A cysteine on a beta strand, close to the leucines of a nearby helix, marked the binding site on this target, a PqqD family protein from Actinomycetes. The binder was a 118-residue nanobody. Every complex described here was modeled, and every outcome was a prediction from those models, not a measurement.

Target sequence: MMAITTAPGVTQRMLANGHLELTCRTTNRHIECEPVAAAMWIALKQHNGDVDQAATTLSTLWETNEDDTRYDLIALAGSLCSLGMATES

Starting nanobody: EVQLVESGGGLVQPGRSLTLSCAASGFTVSTSGMGWYRQAPGKQRELVAAISIRGISYADSVKGRFTISRDNAKNSIYLQMNSLRPEDTALYYCARDDKYGSVSYRVWGQGTQVTVSS

Predicted structure:
Amino acid sequence: MMAITTAPGVTQRMLANGHLELTCRTTNRHIECEPVAAAMWIALKQHNGDVDQAATTLSTLWETNEDDTRYDLIALAGSLCSLGMATES
Amino acid sequence: EVQLVESGGGLVQPGRSLTLSCAASGFTVSTSGMGWYRQAPGKQRELVAAISIRGISYADSVKGRFTISRDNAKNSIYLQMNSLRPEDTALYYCARDDKYGSVSYRVWGQGTQVTVSS
Repeated sequence: MMAITTAPGVTQRMLANGHLELTCRTTNRHIECEPVAAAMWIALKQHNGDVDQAATTLSTLWETNEDDTRYDLIALAGSLCSLGMATES
Repeated sequence: EVQLVESGGGLVQPGRSLTLSCAASGFTVSTSGMGWYRQAPGKQRELVAAISIRGISYADSVKGRFTISRDNAKNSIYLQMNSLRPEDTALYYCARDDKYGSVSYRVWGQGTQVTVSS
């Protein structure tokens, strides 16, 4: 089982507009996630990086297709890893 | 790794011109939504110009003076800034808007400073 976690040196801050800002302190790079992406990241963290559990939780809450939600979560996690904001363990 | 590197900022006199560049790596500029934003001290970051496959848009405050462009061969976008005013003084950021299904996020560069002063 693969787990996605916050990369070392990365902080996060919820903005007033519901966007989530991720900042890497070593590179000063910033990612601003719109509310759906922010919720997906939060759900991943709530489930200790478990994509399957996060997908079940979000698809139930949003009344969406679970496989589509899983694909979006995987895409987000992959993007955040390639941007140095997350790691895969 | 996705990277956005801005350059071309500096100190210039009012009425002069500058060209900002943003070199992208790790993704293809031609198929992405890209933009220039700026943030003056004590203010929120604001959109200056955007370019995508659907077209180009500008903030009202810069229309007729600034031009965004794309060079697909260099995987870069540019901001030509003419008739610069002290009010254009800001840290200018290149950004990429990313979307996967319902998921949207924006990747920021580190910025390049433009100072318009006599």

Numbering runs sequentially along each chain, not by an antibody scheme. Initially, the binder's Ser104, Arg106 and Trp108 made backbone hydrogen bonds to the target's Glu34, Glu32 and His30, while CDR3 side chains reached across to the helices. Below, replaced residues always belong to the binder, and the partners they touched belong to the target.

## Design 1: positions 102, 104, 107

The replacements were Ser102 to Tyr, Ser104 to Ile and Val107 to Asp. Ser102 had grazed Val36 and Asp72, Ser104 had paired with Glu34, and Val107 had rested against Ile31 and Leu83. Against the start, the predicted effect was negative. No reliable pose emerged, perhaps because aspartate put a charge against hydrophobic side chains.

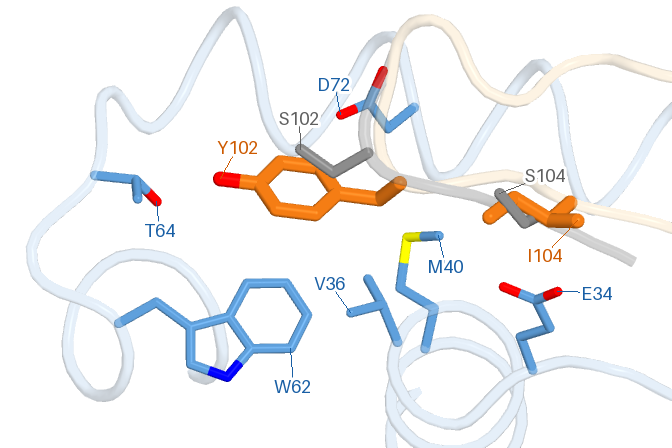
Ser102 to Tyr and Ser104 to Ile near target Glu34, Val36 and Asp72, with old side chains gray, new ones orange and target residues blue. These views use one predicted model apiece and draw its polar contacts as dashes; only those that persist from model to model count as bonds in the text.

## Design 2: positions 100, 102, 104, 105

This design combined Tyr100 to Trp, Ser102 to Thr, Ser104 to Gly and Tyr105 to Gly. Tyr100 had touched Ala75, while Tyr105 had nestled among Ile31, Cys33, Leu76 and Ser79. The set was predicted to diminish binding. The nanobody could not be placed confidently; removing the ring at 105 plausibly emptied that pocket.

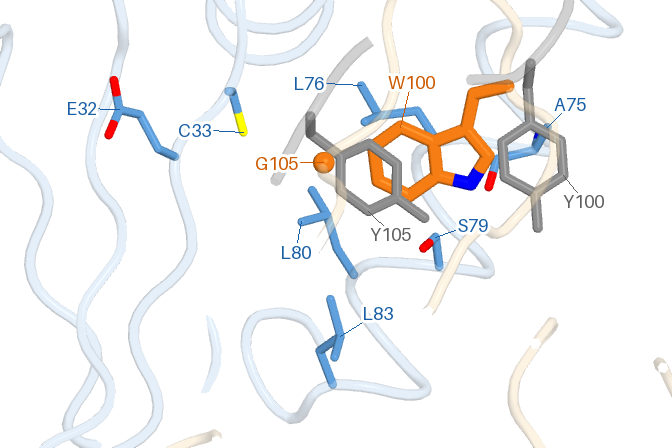
Tyr100 to Trp and Tyr105 to Gly near target Cys33, Ala75 and Leu76.

## Design 3: positions 100, 101, 106

Next came Tyr100 to Gly, Gly101 to Tyr and Arg106 to Ile. The originals had respectively touched Ala75, brushed Asp72 and paired with Glu32. Together the replacements were predicted to destabilize the complex. The pose was uncertain, though shifting the glycine may have changed how the loop turned.

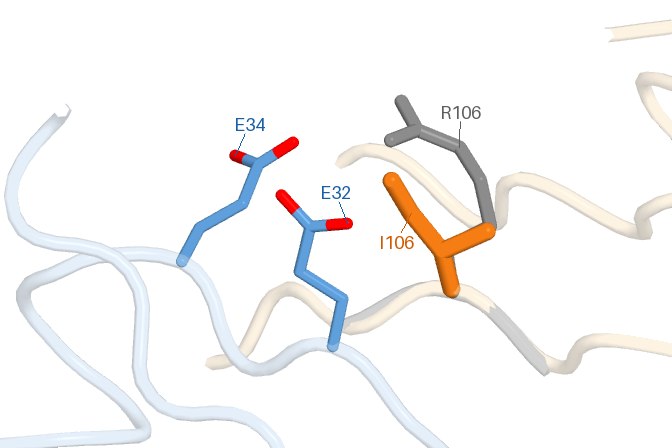
Arg106 to Ile beside target Glu32 and Glu34.

## Design 4: positions 100, 106, 107

Tyr100 to Asp, Arg106 to Tyr and Val107 to Met altered residues that had met Ala75, the Glu32 backbone, and Ile31 with Leu83. The predicted effect was negative, leaving the start as the incumbent. Without a dependable pose, contacts could not explain why.

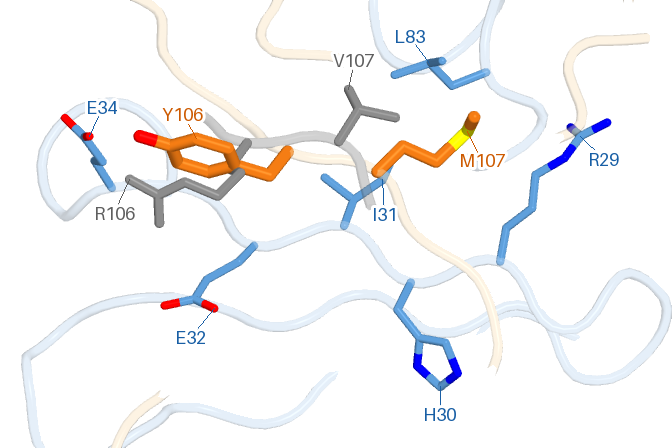
Arg106 to Tyr and Val107 to Met near target Ile31, Glu32 and Leu83.

## Design 5: positions 98, 103, 105

The replacements were Asp98 to Tyr, Val103 to Ile and Tyr105 to Phe. Asp98 had lacked a steady partner, Val103 had touched Ala37, Met40, Asp72 and Leu76, and Tyr105 had hydrogen-bonded to Ser79. This design was predicted to boost binding greatly and became the incumbent.

Tyr98 now lay against Leu83, and Ile103 met Val36, Ala37, Met40 and Leu76. Phe105 kept the ring's packing, while the binder's Tyr100 took over hydrogen bonding to Ser79. Fuller coverage of hydrophobic surface probably helped, but no replacement could be credited alone.

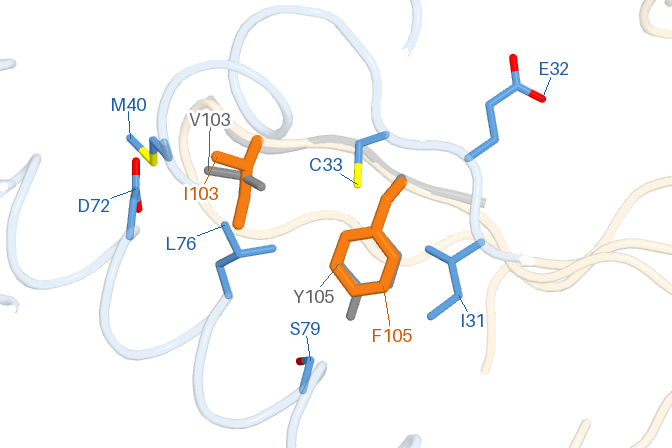
Tyr105 to Phe and Val103 to Ile among target Ile31, Cys33, Met40 and Leu76.

## Design 6: positions 103, 105, 107

Ile103 to His, Phe105 to Lys and Val107 to His changed a row of side chains that had stretched from the target's Met40 past Cys33 to Arg29 and Leu83. The predicted effect was strongly negative. No trustworthy pose resulted, consistent with the cost of burying polar or charged groups on a largely nonpolar surface.

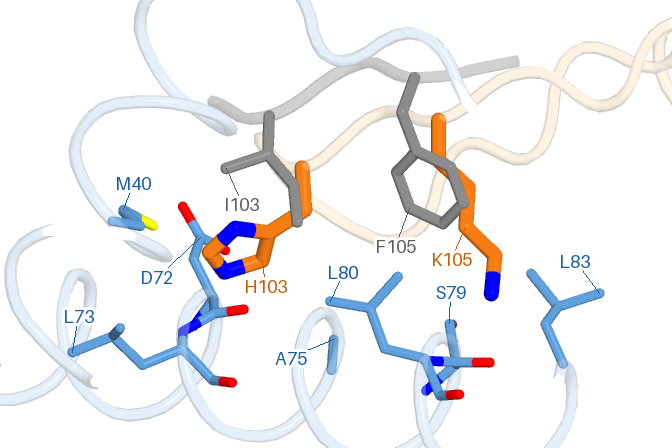
Ile103 to His and Phe105 to Lys, laid onto the earlier pose near target Met40, Ser79 and Leu83.

## Design 7: positions 101, 102, 105, 107

This design carried Gly101 to Glu, Ser102 to Ile, Phe105 to Trp and Val107 to Glu. In the incumbent, Gly101 had skimmed Asp72, Ser102 had hydrogen-bonded to it, and the other two had shared Ile31. The combination was predicted to destabilize the complex severely. Its placement was unresolved; the glutamates may have suited neither acidic Asp72 nor nonpolar Ile31, and tryptophan may have been too bulky.

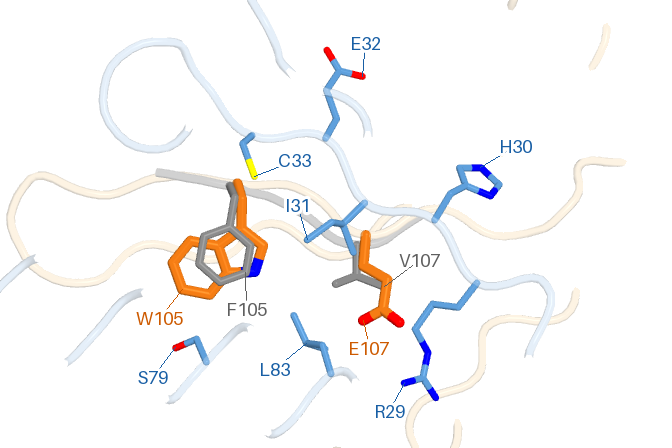
Phe105 to Trp and Val107 to Glu near target Ile31, Cys33 and Leu83.

## Design 8: positions 98, 105, 107

Tyr98 to Leu and Val107 to Gln replaced two partners of Leu83, while Phe105 to Tyr restored the hydroxyl on the ring beside Cys33. These were predicted to diminish binding sharply, and no clear pose remained. Since the start had accommodated Tyr105, the lost ring at 98 and the polar glutamine were reasonable suspects.

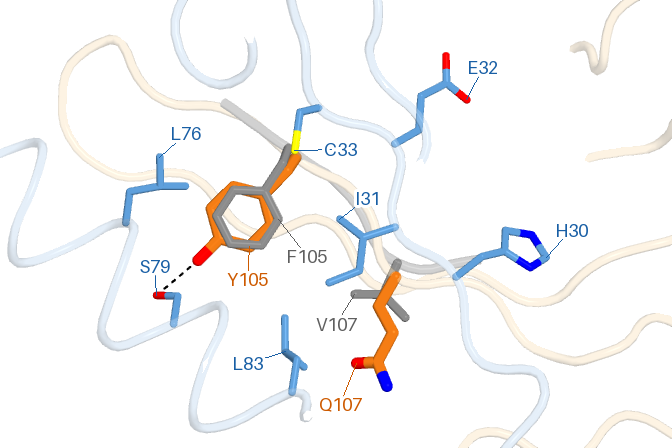
Phe105 to Tyr and Val107 to Gln near target Ile31, Ser79 and Leu83.

## Design 9: positions 98, 101, 103

The replacements were Tyr98 to Asn, Gly101 to Arg and Ile103 to Lys, at residues that had faced Leu83, Asp72 and the Met40 patch, respectively. A large negative effect was predicted. The model settled on no convincing arrangement, possibly because asparagine and lysine were poor substitutes at hydrophobic contacts.

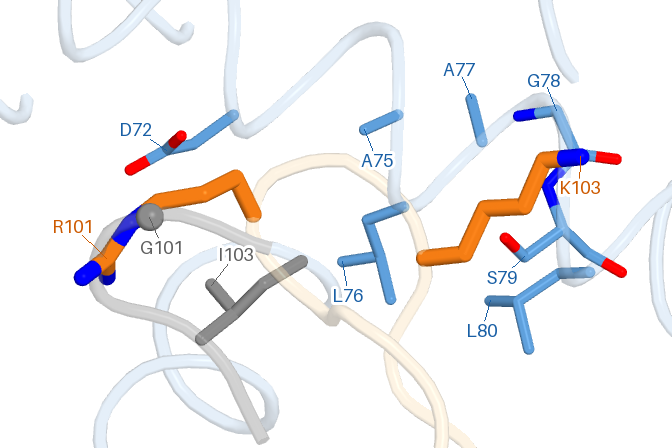
Ile103 to Lys and Gly101 to Arg, laid onto the earlier pose near target Asp72 and Leu76.

## Design 10: positions 33, 102, 103, 104

Gly33 to Ala in CDR1 accompanied Ser102 to Arg, Ile103 to Val and Ser104 to Lys. Gly33 had made no lasting contact, Ser102 had bonded to Asp72, Ile103 had covered the Met40 patch, and Ser104 had paired with Glu34. The set was predicted to stabilize the complex, and all four were carried into the new incumbent.

Arg102 traded the Asp72 bonds for packing against Val36 and Trp62. Val103 recovered its original contacts, Lys104 kept the backbone pairing, and Ala33 stayed off the interface. Added positive charge may have suited this acidic neighborhood, although neither new basic residue formed a salt bridge.

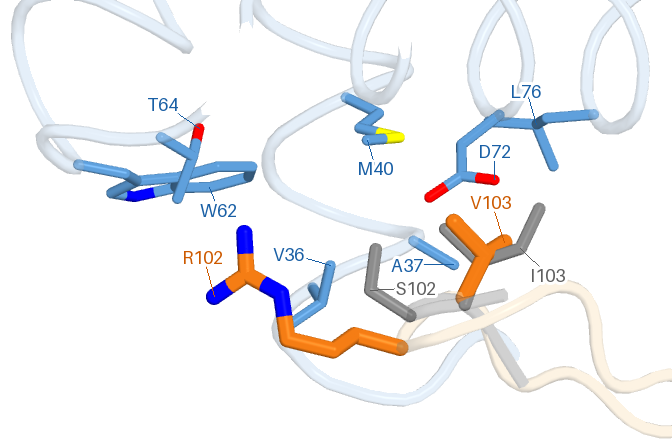
Ile103 to Val and Ser102 to Arg near target Val36, Met40, Trp62 and Asp72.

## Design 11: positions 32, 57, 99, 105

Ser32 to Ala, Ser57 to Lys and Lys99 to Ser changed binder residues without steady partners. With them came Phe105 to Ile, whose original ring had by now spanned Ile31, Cys33, Leu76, Ser79 and Leu83. The predicted effect was negative.

Ile105 reached only Ile31. The binder's Tyr100 also lost its bond to Ser79, and Val103 left Ala37 and Met40, suggesting that the ring had helped seat the whole loop.

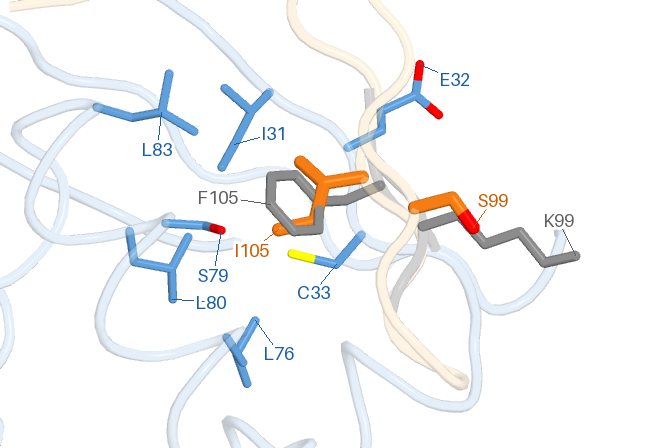
Phe105 to Ile and Lys99 to Ser, with target Ile31, Cys33 and Leu76.

## Design 12: positions 98, 100, 105, 107

This design combined Tyr98 to Leu, Tyr100 to Met, Phe105 to Ile and Val107 to Ser. The originals had covered the target's helix from Ala75 to Leu83 and its strand around Ile31. The replacements were predicted to diminish binding.

Leu98 only grazed Ser79, Met100 kept Ala75 without the Ser79 bond, Ile105 held just Ile31 and Cys33, and Ser107 retained only Leu83. New framework contacts with the target's His30 apparently could not offset the thinner packing.

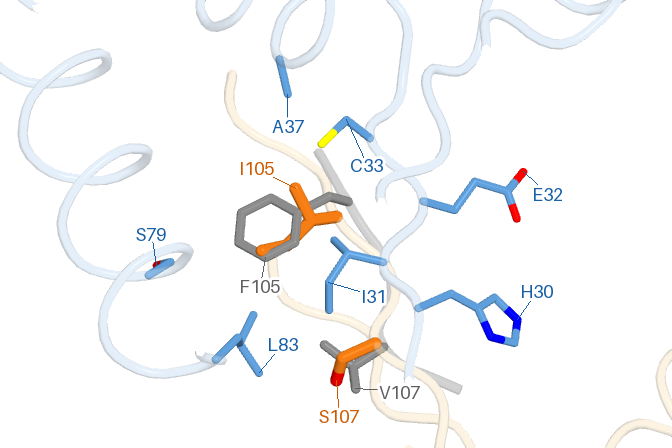
Phe105 to Ile and Val107 to Ser near target Ile31, Cys33 and Leu83.

## Design 13: positions 100, 101, 102, 105

Tyr100 to Trp, Gly101 to Met, Arg102 to Gln and Phe105 to Val came together. Their predecessors had bonded to Ser79, brushed Asp72, leaned on Trp62 and filled the Cys33 pocket, respectively. The design was predicted to destabilize the complex markedly. No reliable geometry emerged, but valine probably underfilled the pocket, as isoleucine had.

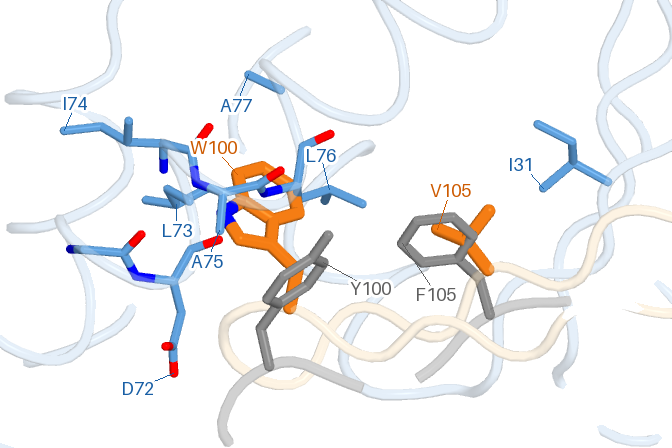
Phe105 to Val and Tyr100 to Trp, laid onto the earlier pose near target Ile31, Ala75 and Leu76.

## Design 14: positions 98, 100, 101, 106

The replacements were Tyr98 to Trp, Tyr100 to Phe, Gly101 to Ser and Arg106 to Ile. The tyrosines had covered Ala75, Ser79 and Leu83, Gly101 had skimmed Asp72, and Arg106 had paired with Glu32. The predicted effect was negative.

Trp98 bonded to Ser79 but left Leu83, Phe100 touched Asp72, Ala75 and Leu76, Ser101 bonded to Asp72, and Ile106 preserved the pairing. The binder's Val103 lost Leu76. These mixed changes did not clearly explain the result.

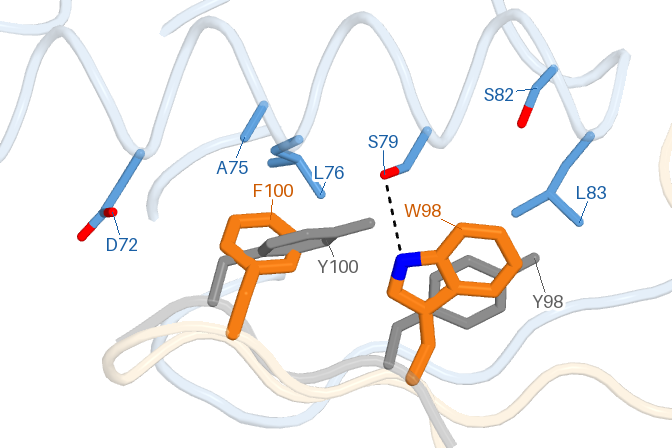
Tyr100 to Phe and Tyr98 to Trp along target Ala75, Ser79 and Leu83.

## Design 15: positions 103, 104, 105

Val103 to Leu, Lys104 to Thr and Phe105 to Gly altered the stretch that had met Met40, Glu34 and the Cys33 pocket. They were predicted to diminish binding greatly. As with the earlier glycine at 105, the pose was undetermined, and the missing ring was a likely contributor.

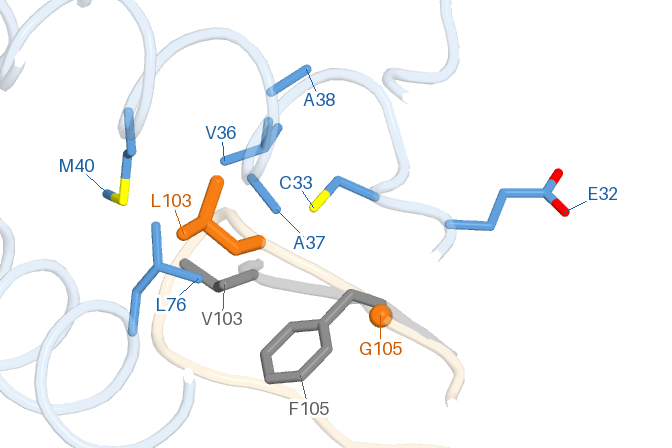
Val103 to Leu and Phe105 to Gly, laid onto the earlier pose near target Cys33, Met40 and Leu76.

## Design 16: positions 98, 100, 102, 106

This design carried Tyr98 to Trp, Tyr100 to Asn, Arg102 to Glu and Arg106 to Lys. Both tyrosines had contacted Ser79, Arg102 had rested on Val36 and Trp62, and Arg106 had paired with Glu32. The predicted effect was strongly negative.

Trp98 scarcely reached Ser79, Asn100 kept only Ala75, and Glu102 merely brushed Val36 and Asp72, although Lys106 maintained the pairing. Repulsion from Asp72 may have compounded the looser hold on the helix.

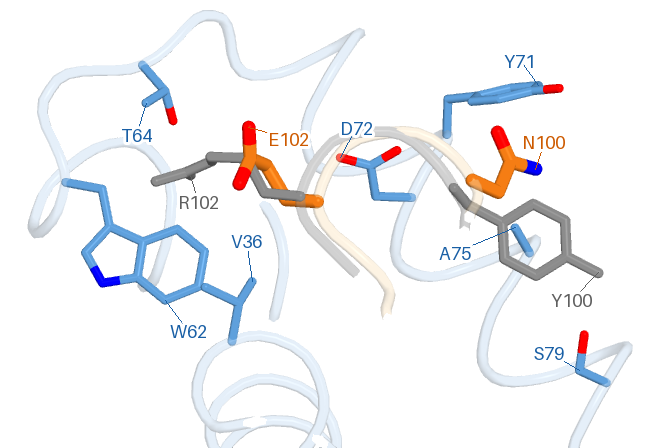
Arg102 to Glu and Tyr100 to Asn near target Val36, Trp62, Asp72 and Ala75.

## Design 17: positions 100, 105, 106

Tyr100 to Ser, Phe105 to Ile and Arg106 to Tyr replaced partners of Ala75, the Cys33 pocket and Glu32. The combination was predicted to destabilize the complex substantially.

Ser100 made only glancing contacts, and Ile105 touched Ile31 and Cys33 but missed the helix. Tyr106 added packing on Glu32 and Glu34 and a hydrogen bond to Glu34, which seemingly could not compensate for the lost rings.

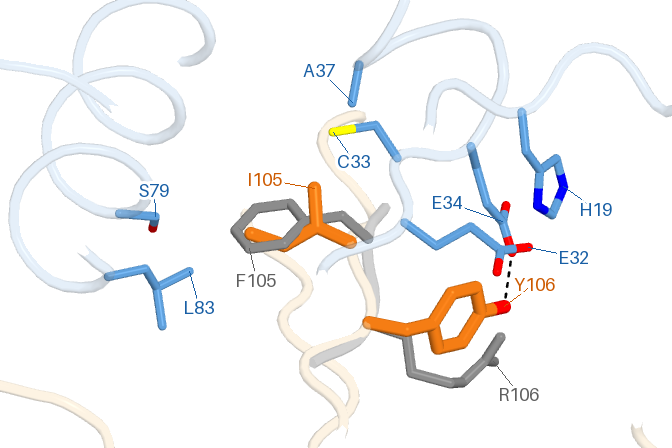
Phe105 to Ile and Arg106 to Tyr near target Glu32, Cys33 and Glu34.

## The overall picture

Design 10 was the best overall, predicted to bind far better than the start, with moderate confidence in its modeled interface. Its net replacements were Gly33 to Ala, Asp98 to Tyr, Ser102 to Arg, Ser104 to Lys and Tyr105 to Phe.

Final nanobody: EVQLVESGGGLVQPGRSLTLSCAASGFTVSTSAMGWYRQAPGKQRELVAAISIRGISYADSVKGRFTISRDNAKNSIYLQMNSLRPEDTALYYCARDYKYGRVKFRVWGQGTQVTVSS

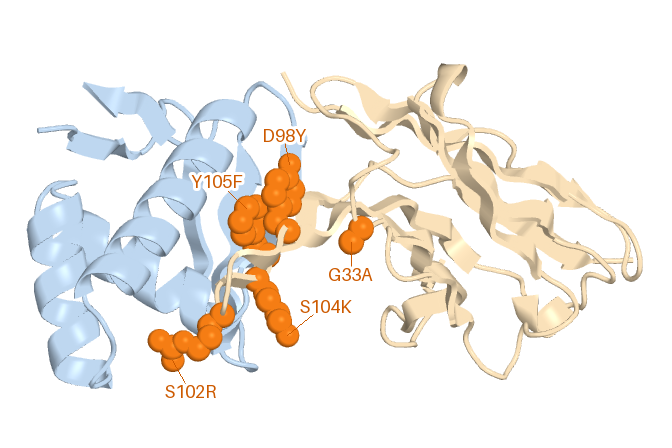
The final complex, with the target pale blue, the binder pale orange and side chains that differ from the start as orange spheres.

The predictions favored a binder whose backbone at 104, 106 and 108 paired with the target's Glu34, Glu32 and His30, with hydrophobic side chains alongside. That meant valine or isoleucine at 103 against Ala37 and Met40, phenylalanine at 105 bridging strand and helix, and valine at 107 against Ile31 and Leu83. They also favored tyrosines at 98 and 100 around the target's Ser79, arginine at 102 by Trp62, and lysine at 104 by Glu34.

They disfavored designs with small or branched residues at 105, polar or charged ones at 103 or 107, or added acidic residues in CDR3. Because replacements always came in groups, each of these preferences remained an inference.